Tuning a nanobody against a plant DM2 domain

The target is a DM2 domain-containing protein from a flowering plant. The site is mostly helical, with a hydrophobic patch of Met63, Trp67, Met102 and Met103 bordered by Arg59, Thr60, Lys71 and loop residues Phe37, Gln38 and Arg82.

Target sequence: MSRVFVASRALMAAVSAAGKASSPSSPAASAAPKRGFQVPRPISPALRKFLGGPPSASRTDAMKKIWEHIKANDLQNPANKREINCDEKLKSIFNGKDKVEMMEIAKLLSPHFLKSN

Starting nanobody: QVQLQESGGGLVQPGGSLRLSCAASGSISIILFPGWYRQAPGKQREPVAISAPDGSTNYAEPVKGRFTISRDNAQNKVYLQMNSLKPEDTAVYYCWLVSDSTLRPSWGQGTQVTVSS

Co-folded model of the target and the binder:
């Protein structure tokens, strides 16, 4: 047998009102906690602009987004798929280079993660 | 910070198979780009296989259809299955990878593969 409680009514009143979104609390990722390298870190303005998102990103997510961009825009050299022909968006985060090798991507990405002490 | 150790090399007859393993240790989290290079006596080191963050693979032309790169992210291992081996596959095989923890290539010390009657 359930009892009706005033708490139900108070809870409803607390939610009702203004329709103002309180500050959205956070985009706490729903994923389980990961090692510290997968935790978002502050990123450079250039990388933020490339990602189109908040001022923080994990190294893993940034690399996956860069790779998605490369594939979506067919930026791999078809004669040598390890070579990437940079478009203007990639140049903005890869020191203005016209071409980069796959092996260089991570090295060029690394400076865009700001130290978090 | 990331150490790589190859294993599984050895002497095999033409037409045989070997499976190379690469164990990563140290400050490692997610493997972004794993790969294999080889260097035959008197030749320059050449790429064999590379995998990208989306799981796509790229193989050197001489090994397409015979070699398969794979990874086990839970165990931080990278593999190279080598089938239908030929004498020209004789080389030292080097594992390499880029992890989100370092954002730069790490290299193993190599394992000898010899294909001979």

Numbering runs sequentially along each chain, without an antibody scheme. All structures and effects here come from computation, not experiment.

The starting design is our first lead. In round 1, Ser101 to Phe in the binder's CDR3 is predicted to weaken binding. The serine lies against target Phe37 and has a backbone hydrogen bond with Arg59. A second ring may be too bulky here, though the variant has no reliable pose to inspect.

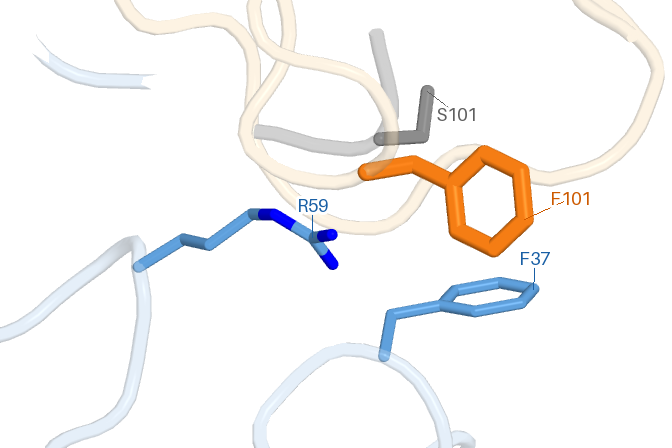
Ser101 to Phe near target Phe37 and Arg59, with the old side chain gray, the new one orange and target residues blue. Only one of the repeated predictions is pictured each time, with dashes for its possible hydrogen bonds; the text goes by what most predictions agree on, which may be fewer bonds.

Once binder Asp100 is changed to Leu in round 2, the modelled grip is far looser, and no dependable pose emerges. Asp100 hydrogen-bonds to target Thr60 and has a backbone bond with Arg59. Leucine's side chain can neither accept a hydrogen bond nor complement the nearby arginine's charge, which probably explains the loss.

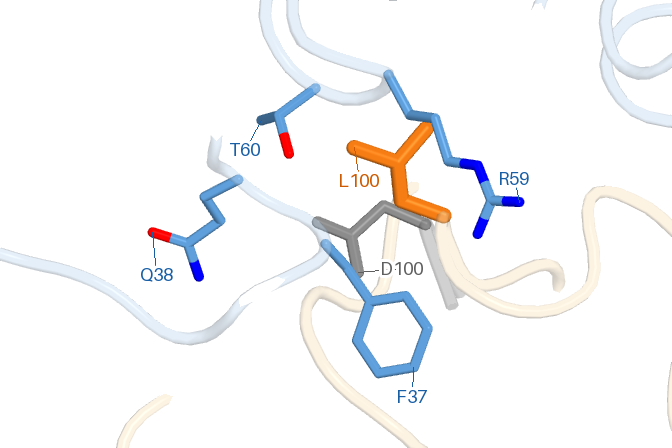
Asp100 to Leu, overlaid on the earlier pose, with target Phe37, Gln38, Arg59 and Thr60.

The expected effect of binder Ser101 to Val, in round 3, is weaker binding. Valine still touches target Phe37, but the Arg59 bond goes and the pose shifts, separating binder Tyr37 from target Met103 and binder Leu103 from target Phe113. With both larger, nonpolar replacements losing, this position seems to prefer something small and polar.

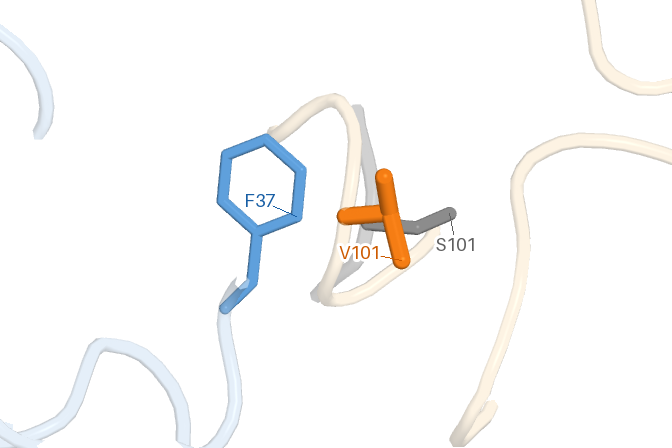
Ser101 to Val beside target Phe37, with the old binder overlaid on the new pose.

Round 4 pairs Ile30 to Val in the binder's CDR1 with Ile50 to Gln in CDR2, and together they appear to improve predicted binding. Residue 30 trades target Gln38 for Thr60, which binder Asp100 now also rests against. Gln50 keeps the contacts with target Arg82 and Met102, and its amide may suit that partly charged setting. This round cannot apportion the credit, and both substitutions enter the current lead.

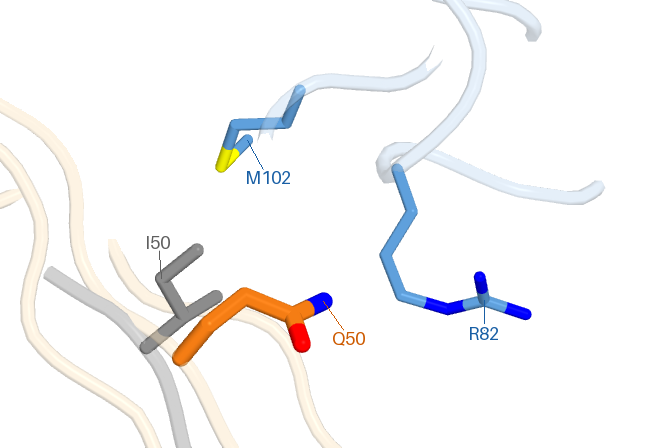
Ile50 to Gln with target Arg82 and Met102.

After binder Pro53 to Ile in round 5, computed affinity falls sharply and the pose becomes uncertain. Proline sits against target Trp67, and its rigid ring probably both fits the indole and shapes the CDR2 turn in a way isoleucine cannot.

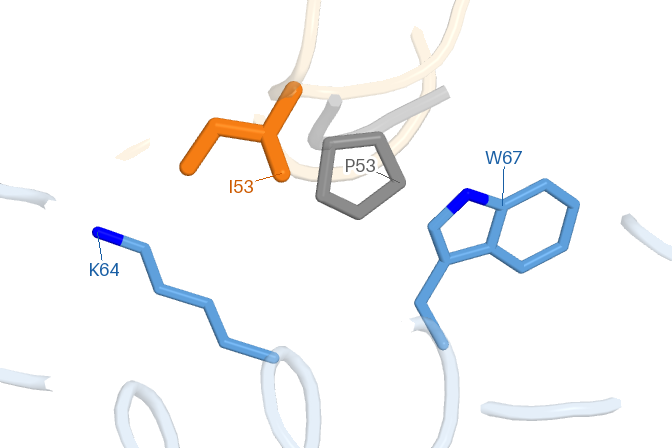
Pro53 to Ile, overlaid on the earlier pose, near target Lys64 and Trp67.

In round 6, Leu32 to Phe in the binder's CDR1 greatly weakens predicted binding. The ring keeps leucine's contact with target Met63 and reaches Thr60, but binder Asp100 loses its hold on Thr60 and Ser101 its backbone bond with Arg59. The added bulk seems to crowd CDR3 off its polar partners.

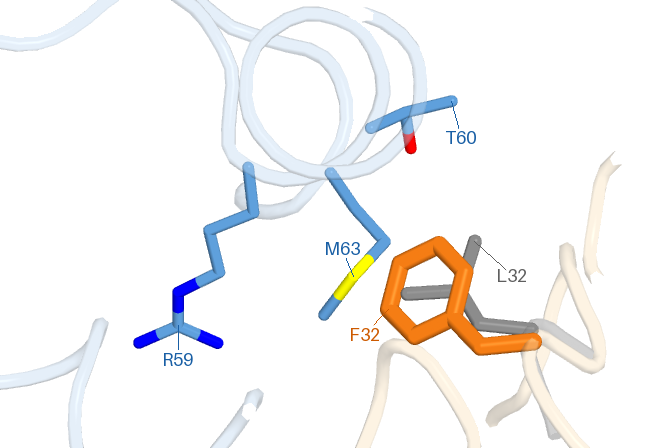
Leu32 to Phe with target Arg59, Thr60 and Met63.

With binder Val30 changed to Ser in round 7, the expected grip is much looser, and the binder cannot be placed with confidence. Valine lies against target Thr60, and serine presumably offers too little nonpolar surface to replace it.

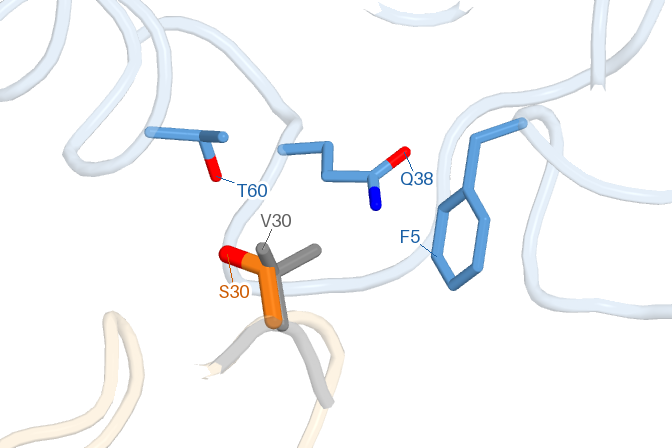
Val30 to Ser, overlaid on the earlier pose, with target Phe5, Gln38 and Thr60.

The computed effect of Pro105 to Gln in the binder's CDR3, round 8, is much weaker binding, with no trustworthy pose. In the current lead this proline meets target Met103. A flexible, polar residue likely sacrifices both that hydrophobic fit and some loop stiffness.

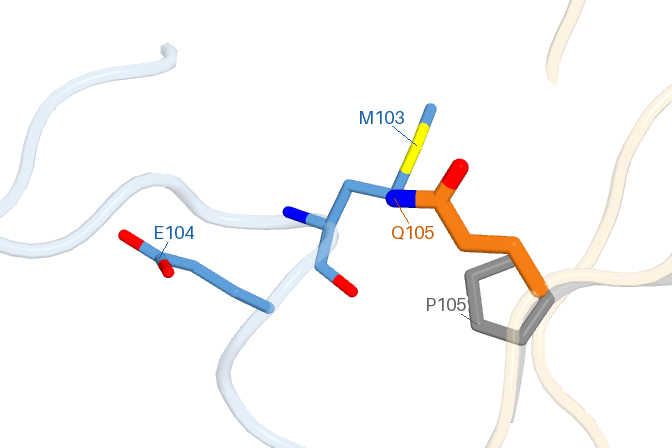
Pro105 to Gln, overlaid on the earlier pose, near target Met103 and Glu104.

In round 9, Pro34 to Ala in the binder's CDR1 improves modelled binding, and Ala34 joins the current lead. Neither residue touches the target consistently, so contacts do not explain the gain. Freeing the backbone might help neighboring Leu32 and Phe33 settle, but that is conjecture.

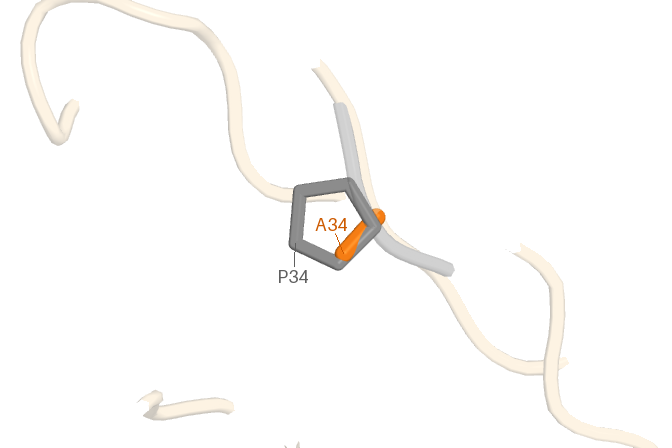
Pro34 to Ala, with no target residue close enough to draw.

After binder Leu32 to Phe in round 10, now alongside Ala34, predicted affinity drops below the current lead's. The ring again touches target Thr60 and Met63, while binder Asp100 loses its bonds with Arg59 and Thr60. The salt bridge that the lead makes between binder Asp54 and target Lys71 also breaks. As before, one added contact comes at the expense of several polar ones.

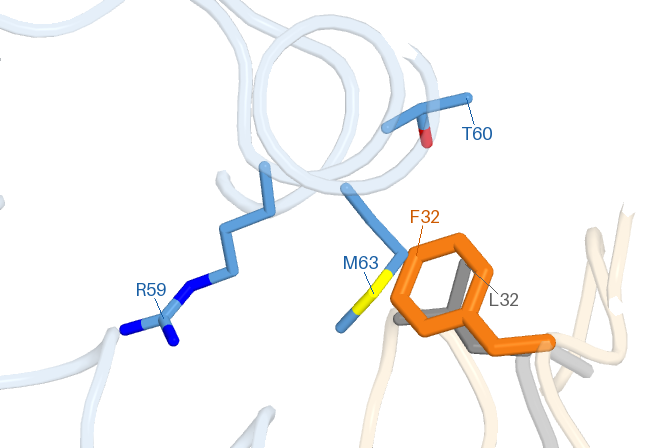
Leu32 to Phe beside target Arg59, Thr60 and Met63.

Round 11 combines Leu32 to Ile and Asp54 to Thr in the binder, which greatly weakens computed binding and leaves no convincing pose. Isoleucine branches closer to the backbone and may fit target Met63 poorly. Threonine lacks the charge for the Lys71 salt bridge and may also lose aspartate's hydrogen bond and packing with target Trp67. Either or both could be responsible.

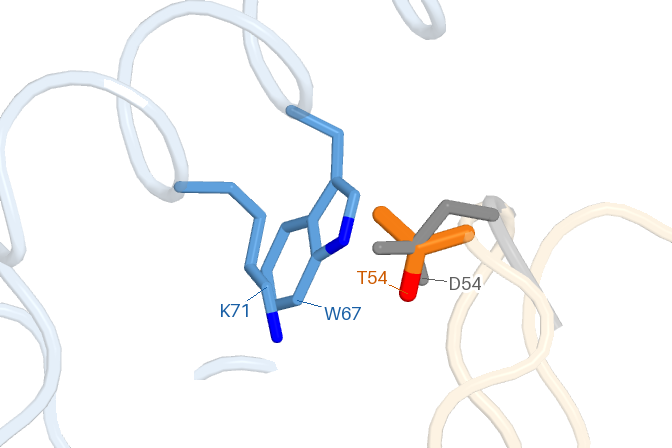
Asp54 to Thr, overlaid on the earlier pose, with target Trp67 and Lys71.

Once binder Gln50 reverts to Ile in round 12, the predicted grip loosens. In this lead glutamine contacts target Arg82, whereas isoleucine contacts Met102. Binder Leu32 and Val98 pick up target Thr60 and Ala106 respectively, but binder Leu103 loses a backbone-to-backbone hydrogen bond with target Lys107. This isolates a benefit of Gln50 in the present background, perhaps because a polar residue is a better neighbor for arginine.

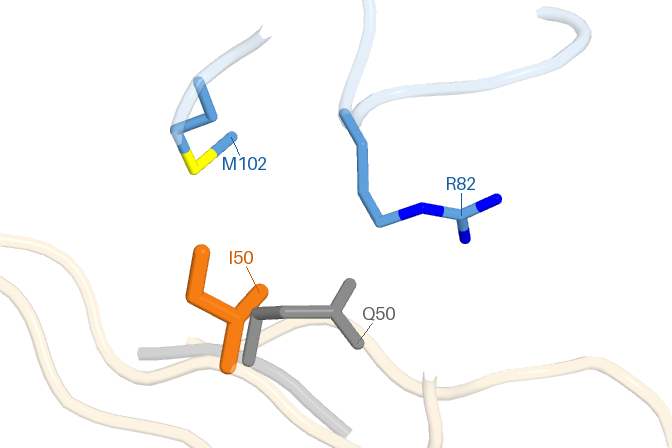
Gln50 to Ile with target Arg82 and Met102.

The expected effect of binder Leu32 to Pro, in round 13, is far weaker binding, and the pose is unresolved. Proline probably cannot reach target Met63 as leucine does, and it may distort CDR1.

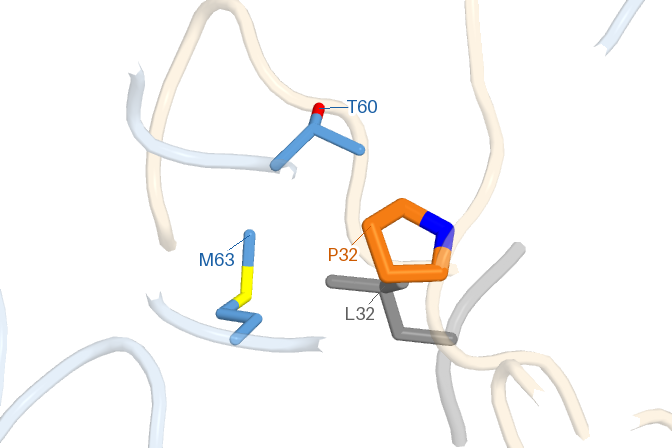
Leu32 to Pro near target Thr60 and Met63.

In round 14, binder Val30 to Ser, this time with Ala34 present, severely impairs modelled binding. Valine's contact with target Thr60 disappears, serine finds no lasting partner, and binder Asp100 loses its bonds with Arg59 and Thr60. That suggests a nonpolar residue 30 helps keep Asp100 seated.

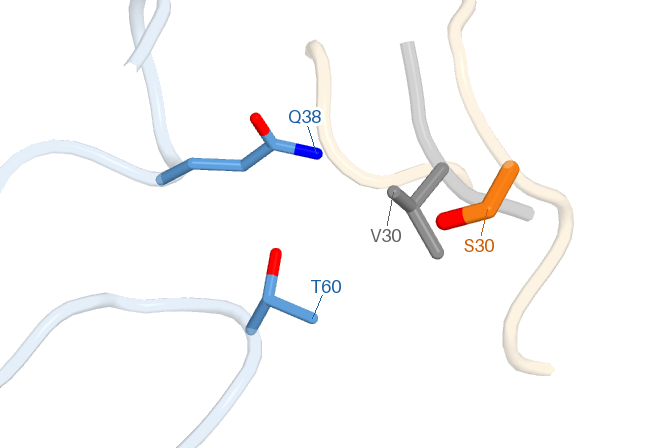
Val30 to Ser with target Gln38 and Thr60.

After Phe33 to Val in the binder's CDR1, round 15, predicted affinity is much lower and no credible pose remains. The ring spans target Met63, Trp67 and Met102, and valine is probably too short to fill that hydrophobic space.

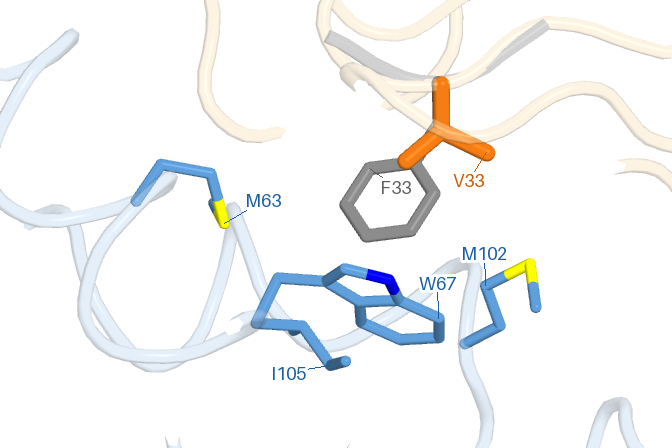
Phe33 to Val, overlaid on the earlier pose, among target Met63, Trp67, Met102 and Ile105.

In round 16, Leu103 to Met in the binder's CDR3 strengthens predicted binding and passes into the current lead. Methionine keeps target Arg59, Ala106, Ser110 and the backbone bond with Lys107, while exchanging Phe113 for Leu109. Its longer, flexible chain may follow the helical surface better. Elsewhere, binder Val30 moves from target Thr60 to Gln38, Leu32 gains Thr60, and Ser101 gives up its Arg59 bond, which is evidently dispensable here.

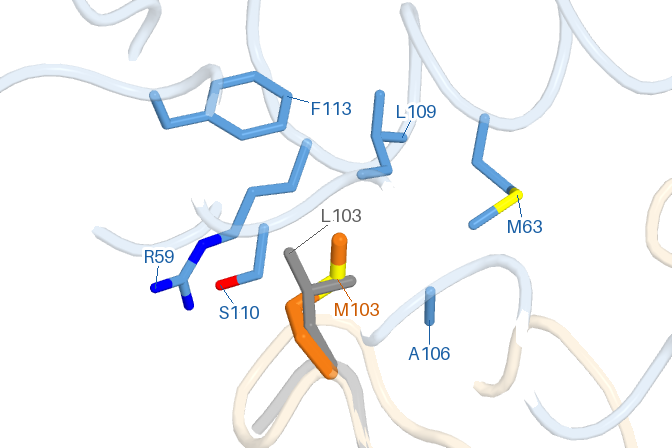
Leu103 to Met among target Arg59, Met63, Ala106, Leu109, Ser110 and Phe113.

With binder Pro105 changed to Lys in round 17, the computed grip is far looser. Lysine lets go of target Met103, the pose shifts, and the binder's own Met103 loses target Ser110. As with glutamine, a flexible polar side chain seems a poor replacement for this ring.

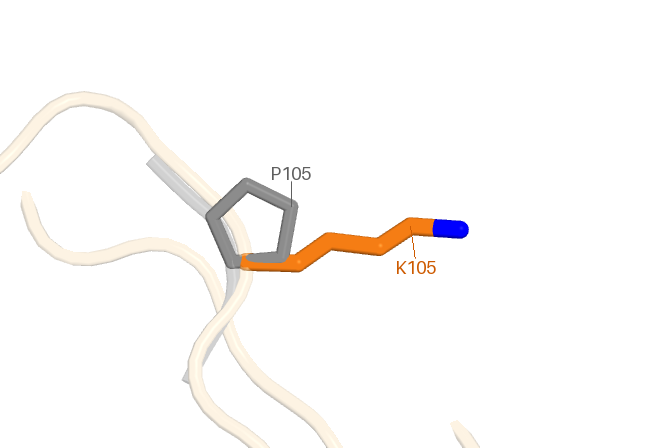
Pro105 to Lys, with the old binder overlaid on the new pose and no target residue close enough to draw.

The best design is the round 16 lead, carrying Ile30 to Val, Pro34 to Ala, Ile50 to Gln and Leu103 to Met. Its interface is modelled confidently, and it is predicted to bind far better than the start.

Final nanobody: QVQLQESGGGLVQPGGSLRLSCAASGSISVILFAGWYRQAPGKQREPVAQSAPDGSTNYAEPVKGRFTISRDNAQNKVYLQMNSLKPEDTAVYYCWLVSDSTMRPSWGQGTQVTVSS

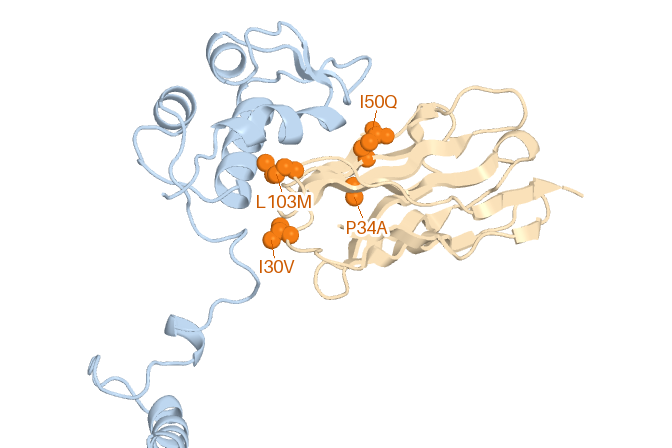
The final complex, with the target pale blue, the binder pale orange and side chains that differ from the start as orange spheres.

For this target, the predictions favor closely fitted hydrophobic residues with polar anchors around them. That means an aromatic binder Phe33 across target Met63, Trp67 and Met102, with Leu32 beside it, rigid Pro53 on target Trp67 and Pro105 on target Met103. Binder Tyr37, Trp96 and Trp107 also cover that methionine, though they were never varied. Binder position 103 does better with methionine than leucine, position 30 with valine than serine, and position 34 with alanine than proline.

At the rim, the predictions favor binder Asp100 by target Arg59 and Thr60, Gln50 by Arg82, and a small Ser101 by Phe37. Binder Asp54 looks well matched to target Trp67 and Lys71, although it was never changed alone. The things to avoid are extra bulk at binder positions 32 and 101, proline at 32, a smaller residue at 33, replacing the prolines at 53 and 105, and any new contact that costs Asp100 its hydrogen bonds.